# Designing a minibinder against a MaoC-like domain

## The target and its site

The target was a bacterial MaoC-like domain-containing protein. The site combined an exposed strand near its N-terminus, the loops and short helix around that strand, and a patch at the end of another helix.

Target sequence: MICFEDIVIGECMTSSAIVVDRDELVDFAERWDPLPIHVNGEVAASRGGPTAPGVFILALKQRLIHELPEHAVIASFGYDEVRFHHPLRPGDEVRLRFEYVDTRRSSSKPDRGIVTVRLSLVRNEDEVVMSHLDTILVRRRFPLG

Starting binder, 93 residues: GELLPRLSLDQANELRLEIRARLEQAKSADEAAAIFRALVARVRGATRSIDVEDLGDGRVAVRFRARYPLTDEGKPIEITFANFIYPADDLSQ

Modelled complex:
């Protein structure tokens, strides 16, 4: 389990790839975001097939985060700077890149640090489809140590 | 030493910390590369890459990547170690 002292800015971890499943994407879109561009039909076909809803892309990111080492998380403050850079389509291979971008000690609580990570869902080898920041509280291994 | 058949996520994190500590103590890019290769080689099926950038001022920046099979998910992960700077000894040899 990764504690605050184990974290080094600039290190990253990358998951294995998964292939975006057409039926899963379309079923999700039909239930949660049934825009014509996201479901089977002539509009999607004219654009090269359905594209993933943004919330489905976030769900894929959340699925892949469980392939990476677990952190001693106390809480998450939420996501910042959520951006969708490229469409995602059935058949694309995606992997999650998890990068530490900032750390600071908690001034009020000695048992934790504050960590900012950049999460990027990458298709193929190097095309970032989605990125966001996540700010988390991570337990220290040696509080007041 | 004895090869590990694959890593749990906890073992992958323990090895990450060992690699980081050993790379920080290395005095040259050649020493760091040898240490990295030896530590990654302890894991069966692991692969690695080492990228060196000449900084142009007598130093080099090195990025190390290791890819491990995992026992918990049966899926590989990749760990990148960046921001290692060493004197620009003759790395081309």
């Amino acid at each position: 389990m990764i504690c605050f002292e184990d974290i080094v800015i600039g290190e990253c971890m990358t998951s294995s790839a998964i292939v975006v499943d057409r039926d899963e994407l379309v079923d999700f879109a039909e239930r949660w975001d049934p825009l014509p561009i996201h479901v089977n039909g002539e509009v999607a076909a004219s654009r090269g097939g359905p594209t993933a809803p943004g919330v489905f892309i976030l769900a894929l990111k959340q699925r892949l985060i469980h392939e990476l080492p677990e952190h001693a998380v106390i809480a998450s403050f939420g996501y910042d700077e959520v951006r969708f850079h490229h469409p995602l389509r059935p058949g694309d291979e995606v992997r999650l890149r998890f990068e530490y971008v900032d750390t600071r000690r908690s001034s009020s609580k000695p048992d934790r640090g504050i960590v900012t990570v950049r999460l990027s869902l990458v298709r193929n080898e190097d095309e970032v489809v989605m990125s966001h920041l996540d700010t988390i509280l991570v337990r220290r291994r040696f509080p007041l140590g | 030493g004895e090869l590990l058949p694959r890593l749990s996520l906890d073992q992958a994190n323990e090895l990450r910390l060992e690699i980081r500590a050993r790379l920080e103590q290395a005095k040259s890019a050649d020493e760091a590369a040898a240490i990295f290769r030896a530590l990654v080689a302890r894991v069966r099926g692991a692969t690695r890459s080492i990228d060196v950038e000449d900084l142009g001022d007598g130093r080099v920046a090195v990025r190390f990547r290791a890819r491990y099979p995992l026992t918990d998910e049966g899926k590989p992960i990749e760990i990148t170690f960046a921001n290692f700077i060493y004197p620009a000894d003759d790395l081309s040899q």

The binder's first helix lay against target Ile2, Asp6, Val8, Glu11, Leu68 and Pro69, while its third strand paired with the target strand from Cys12 to Ser16. All structures and binding outcomes here were computed, and none was measured. Each step made one or two changes to the parent, the best binder up to that point, and was compared with it.

## The first helix and the paired strand

Step 1 combined Leu17His and Phe81Lys, and predicted binding was much weaker. Binder Leu17, in the first helix, had rested against target Asp6, while the loop residue Phe81 only grazed target Glu11. Both hydrophobic side chains became polar, but the variant had no reliable pose from which to separate their effects.

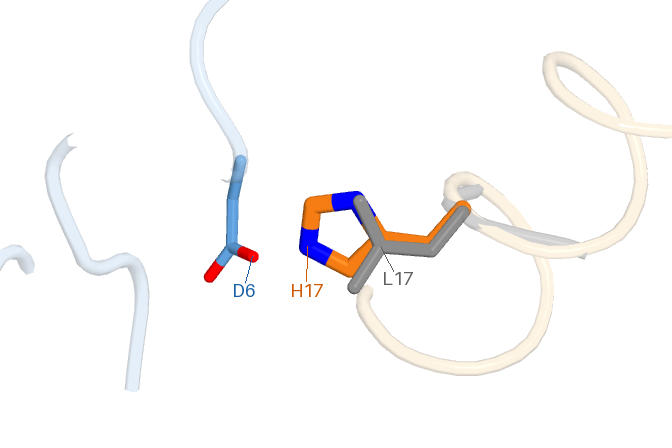
Leu17His overlaid on the parent's pose near target Asp6, with the old side chain gray, the new one orange and target residues blue. These views use one predicted model apiece and draw its polar contacts as dashes; a bond that most other predictions lack is treated as absent in the text.

Step 2, Leu9Tyr, ranked about level with the parent, which was retained. In the first helix, leucine had contacted target Leu68 and Pro69. Tyrosine lay against target Glu67 and Pro69 and hydrogen-bonded to the Glu67 backbone, apparently an even trade of hydrophobic contact for polar contact.

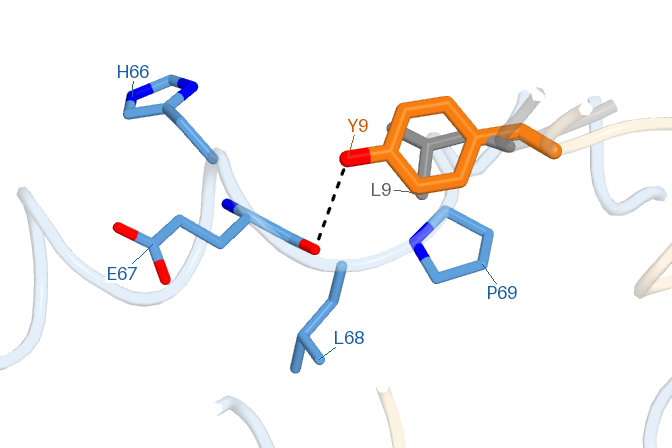
Leu9Tyr beside target His66, Glu67, Leu68 and Pro69.

In step 3, Leu17Ala with Glu78Phe greatly underperformed in silico. No dependable pose emerged. Alanine offered less surface to target Asp6, and phenylalanine put a bulky ring on the third strand, where the Glu78 backbone had bonded to target Thr14. Either could have been responsible.

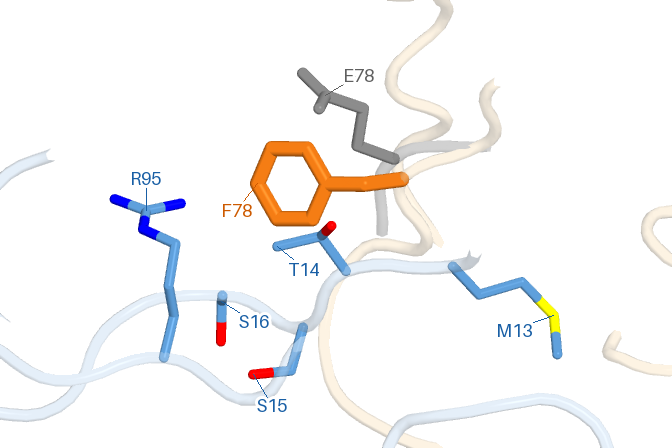
Glu78Phe overlaid on the parent's pose near target Met13, Thr14, Ser15, Ser16 and Arg95.

With Asn13Ala in step 4, the modelled interaction got weaker. This helix asparagine had touched target Ile2, and the variant could not be placed with confidence. Since the change came alone, it suggested that a methyl group was a poor substitute for the longer, polar side chain.

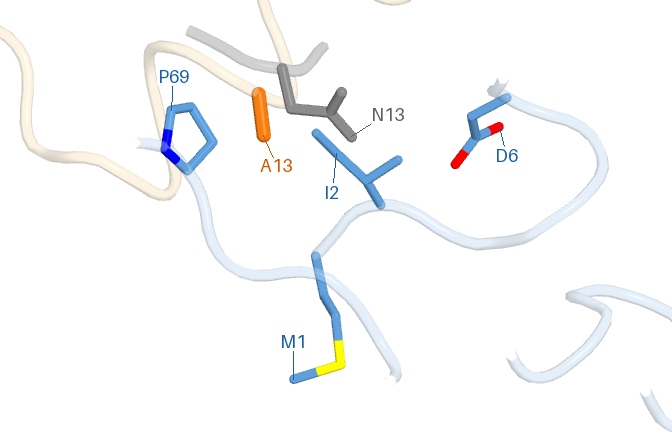
Asn13Ala near target Met1, Ile2, Asp6 and Pro69.

## Around the target's Val8 to Glu11 turn

Step 5 introduced Ala82Pro, which was predicted to bind better and became the parent. In the loop after the binder's third strand, alanine had hardly reached target Gly10. Proline settled against target Val8 and Glu11, and binder Arg16 also gained packing against Glu11. The ring probably supplied nonpolar surface while restricting the loop's backbone.

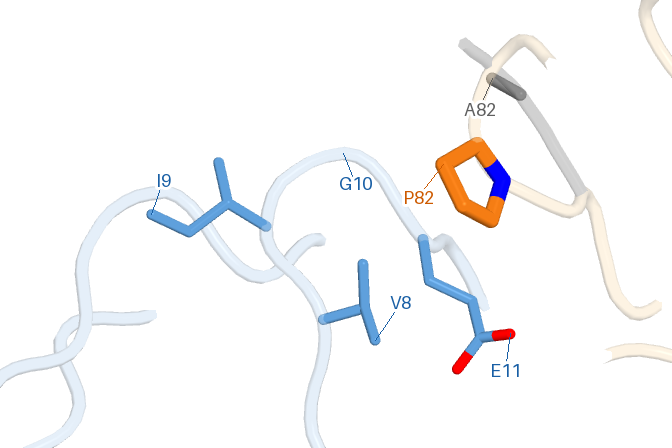
Ala82Pro beside target Val8, Ile9, Gly10 and Glu11.

Arg63Ser, in step 6, ranked worse. From the binder's second strand, arginine had just brushed target Gly10. Serine made no lasting contact, and binder Arg16 lost its packing against target Glu11. The long side chain may have supported this corner of the interface more than its slight contact implied.

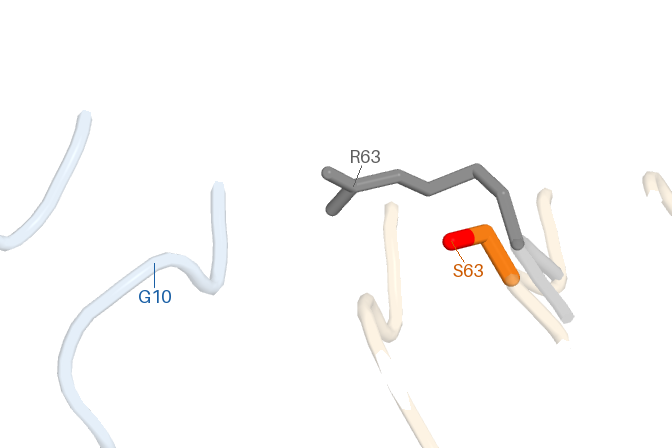
Arg63Ser near target Gly10.

Step 7 paired Asp10Glu with Pro82Ile, and predicted binding fell sharply. In the first helix, Asp10 had hydrogen-bonded to the backbone of target Met1, whereas the longer glutamate found no stable partner. Ile82 touched target Gly10 instead of Val8 and Glu11. Binder Asn83 gained a bond to the target Ile9 backbone, but binder Arg16 lost its Glu11 packing. The pattern suggested that the gain from proline had been undone, although Asp10Glu may also have contributed.

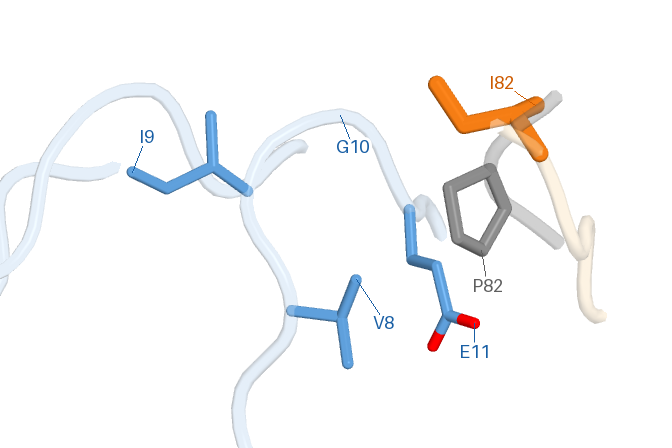
Pro82Ile beside target Val8, Ile9, Gly10 and Glu11.

## Helix and strands across the site

Step 8, Arg16Ile with Ile77Leu, was predicted to bind far worse. No reliable pose was found. From the first helix, Arg16 had formed a salt bridge with target Glu11 and a hydrogen bond to the Asp6 backbone, neither possible for an isoleucine side chain. Binder Ile77 had lain against target Leu68 and Pro69, and leucine, though hydrophobic, has a different shape and a lower strand propensity.

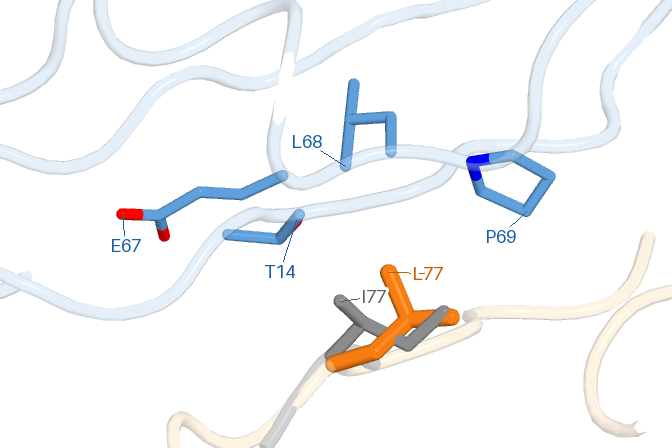
Ile77Leu near target Thr14, Glu67, Leu68 and Pro69.

In step 9, Leu70Phe and Pro76Thr together outperformed the parent in silico and were carried forward. Binder loop position 70 only skimmed target Glu67 with either side chain. Thr76 kept the backbone bond to target Ser16 but lost proline's packing there. Threonine suits strands better than proline, which may have helped, but the contacts did not explain the gain.

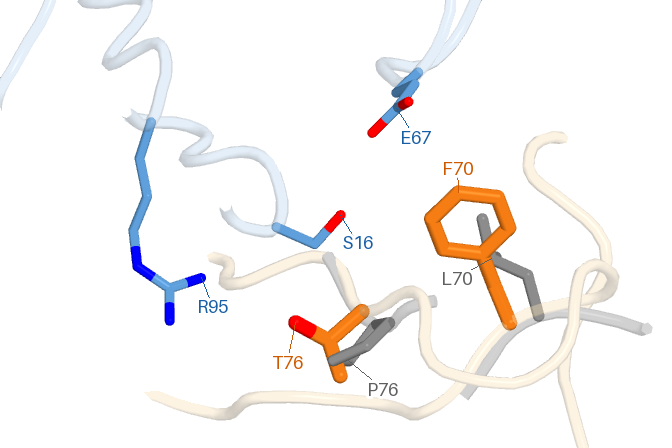
Pro76Thr and Leu70Phe with target Ser16, Glu67 and Arg95.

Step 10 combined Leu9Tyr with Arg67Leu, and the modelled interaction weakened. Tyr9 bonded to the target His66 backbone and kept contact with Leu68 and Pro69, but not Glu67. On the second strand, binder Arg67 had sat near the like-charged target Arg95, and leucine made no persistent contact. Because Leu9Tyr had been neutral in an earlier parent, Arg67Leu was the likelier cause, despite removing an apparent repulsion.

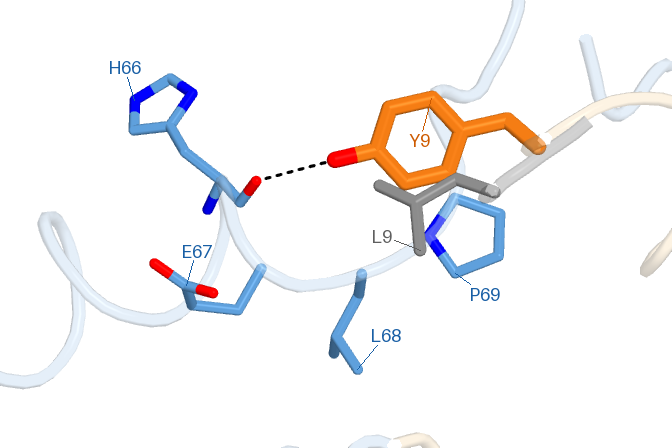
Leu9Tyr with target His66, Glu67, Leu68 and Pro69.

Gln11Glu left predicted binding essentially unchanged in step 11 and was not adopted. Neither side chain at this helix position engaged the target, which probably explained why the added charge mattered little. Binder Arg16 picked up contact with target Met13, without evident benefit.

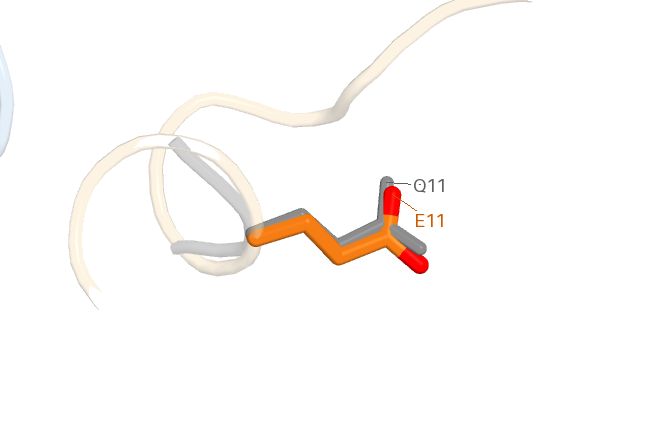
Gln11Glu, with no target residue close enough to be drawn.

Step 12 brought Asn13Gln and Glu78Pro, and the variant ranked far worse. It lacked a trustworthy pose. Binder Asn13 had fitted against target Ile2 and Pro69, where glutamine may have been too long. Proline has no backbone NH, so at position 78 it could have disrupted pairing with target Thr14.

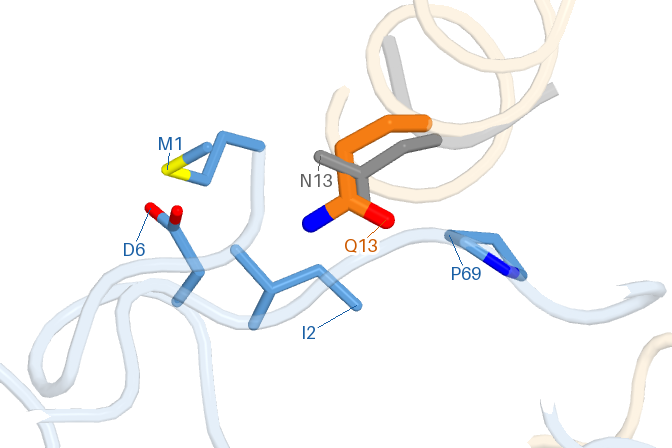
Asn13Gln overlaid on the parent's pose near target Met1, Ile2, Asp6 and Pro69.

With Leu17Thr and Arg67Lys in step 13, predicted binding was much weaker. Thr17 lost leucine's contact with target Asp6, Lys67 kept a positive charge near target Arg95, and binder Thr80 stopped packing against target Cys12. Threonine is shorter and less suited to helices. Every replacement of Leu17 had now accompanied a large drop, suggesting that leucine mattered, though it was never changed alone.

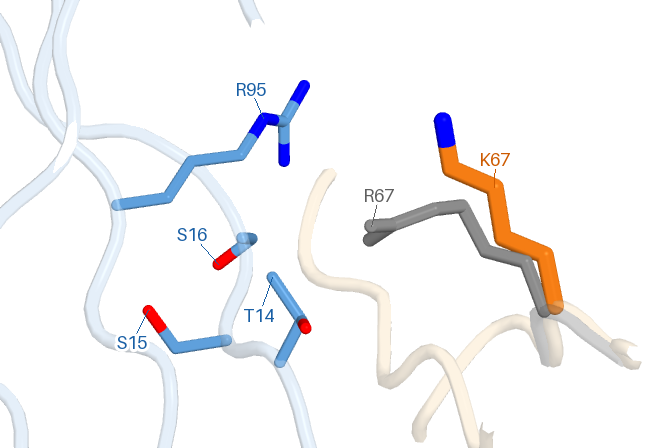
Arg67Lys near target Thr14, Ser15, Ser16 and Arg95.

Step 14, Lys75Arg with Glu78Asp, performed much like the parent in silico and was set aside. In its loop, Arg75 kept lysine's salt bridge to target Glu67 but traded packing there for contact with target Ser16 and hydrogen bonds to Ser16 and the Ala17 backbone. Asp78 kept the backbone bond to target Thr14 and also touched that residue. Both changes preserved charge, and the extra contacts brought no net gain, perhaps because exposed polar groups already bond well to water.

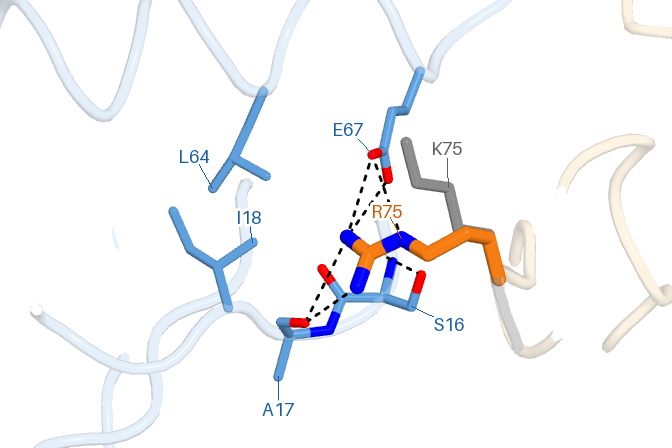
Lys75Arg near target Ser16, Ala17, Ile18, Leu64 and Glu67.

In step 15, Glu24Ala and Phe70Leu made the modelled interaction stronger, giving a new parent. Binder position 24, in the first helix, had no steady target contact before or after, and the restored Leu70 still only grazed target Glu67. The contacts therefore offered no explanation. Alanine might have stabilized the helix or removed negative charge facing an acidic site, but neither change was isolated.

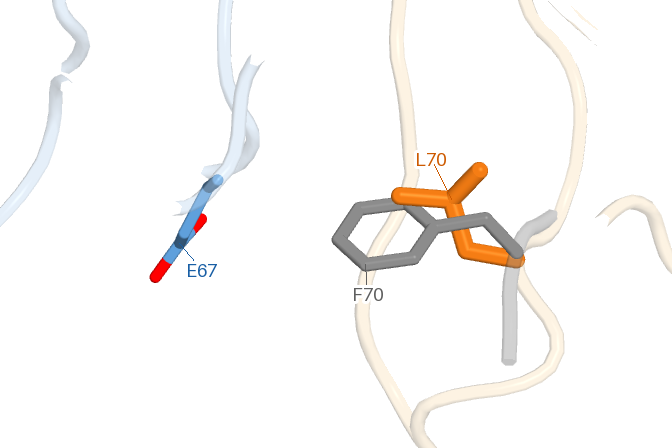
Phe70Leu near target Glu67.

## The binder's sheet opposite target Gly10 to Ser16

Step 16 combined Arg63Ala and Thr80Ala, and it underperformed in silico. In this parent, binder Arg63 hydrogen-bonded to the target Gly10 backbone, which alanine could not do. On the third strand, Ala80 kept its backbone bond to target Cys12 but lost threonine's packing. Binder Pro82 gave up target Val8 and touched Gly10, and binder Arg16 lost its Glu11 packing, hinting that this corner had shifted.

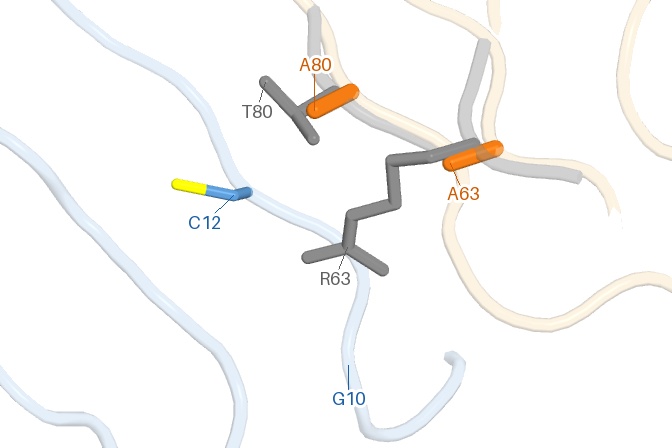
Thr80Ala and Arg63Ala with target Gly10 and Cys12.

Step 17, Ile79Trp with Thr80Leu, was predicted to bind worse. Trp79 kept isoleucine's contact with target Met13 and reached Pro69, while Leu80 kept both contacts with target Cys12. However, binder Asn13 lost its hold on Pro69. The indole may have crowded it out, and both changes removed β-branched residues that favor strands.

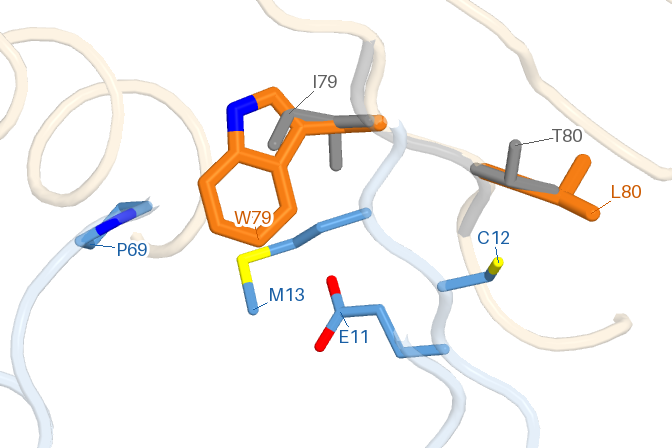
Ile79Trp and Thr80Leu with target Glu11, Cys12, Met13 and Pro69.

Arg63Leu and Thr76Gln ranked far worse in step 18. Gln76 kept the pairing with target Ser16 and added contacts there, but Leu63 lost the bond to target Gly10. Binder Pro82 again left target Val8, and binder Arg16 stopped packing against Glu11, as it had with every replacement of Arg63. That recurrence implicated the arginine, although Gln76 may have deepened the drop.

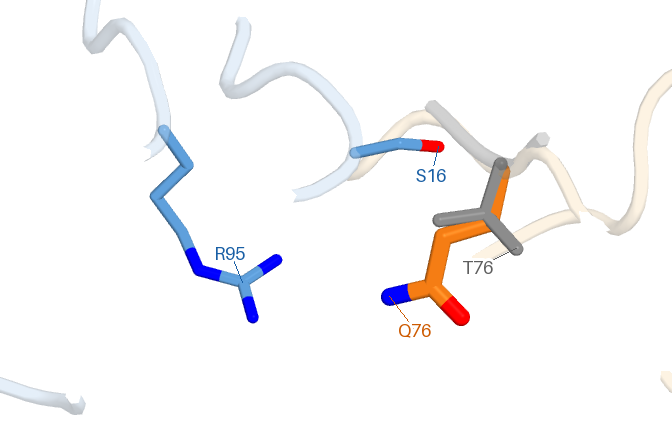
Thr76Gln near target Ser16 and Arg95.

In step 19, Arg20Val with Thr80Asp weakened predicted binding. In the first helix, Val20 still touched target Val8 but lost arginine's salt bridge to Glu11 and its bond to the Asp6 backbone. Asp80 kept the pairing with target Cys12 and exchanged packing there for a salt bridge to target Arg97, while binder Arg63 lost its Gly10 bond. The new ion pair apparently did not cover these losses.

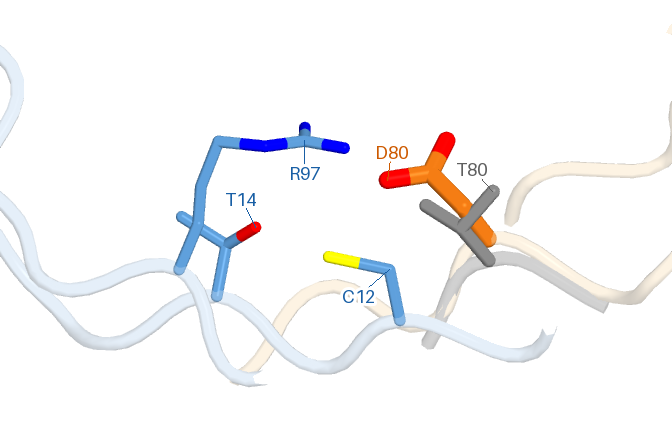
Thr80Asp near target Cys12, Thr14 and Arg97.

## The whole interface

The best design came from step 15. It carried Glu24Ala, Pro76Thr and Ala82Pro, had a confidently modelled interface, and was predicted to bind far better than the starting design.

Final binder: GELLPRLSLDQANELRLEIRARLAQAKSADEAAAIFRALVARVRGATRSIDVEDLGDGRVAVRFRARYPLTDEGKTIEITFPNFIYPADDLSQ

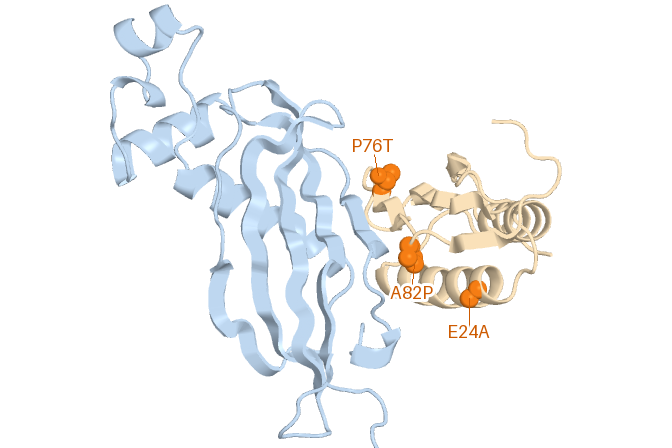
The final complex, with the target pale blue, the binder pale orange and side chains that differ from the start as orange spheres.

## What this target wants from a binder

The predictions favored a strand pairing through binder positions 76, 78 and 80 with target Ser16, Thr14 and Cys12. The best design had threonine at 76 and 80, an acidic residue at 78, and isoleucine at 77 and 79 against the target's Leu68, Pro69 and Met13. Proline at 82, against target Val8 and Glu11, was the only gain traced to a single change.

Around the target's acidic residues, the models favored long, positive side chains: binder Arg16 and Arg20 for target Asp6 and Glu11, and lysine or arginine at 75 for target Glu67. They also preferred binder Arg63 beside target Gly10. Along the helix, they favored asparagine at 13 and leucine at 17, while position 9 accepted leucine or tyrosine.

The predictions argued against replacing binder Asn13 or Arg63 and, less certainly because the changes came in pairs, against replacing Arg16, Leu17, Arg20, Arg67 or Thr80, or placing proline or large aromatics at 78 or 79. Added contacts were not enough to improve predicted binding, and the better designs were those that left the existing network largely intact.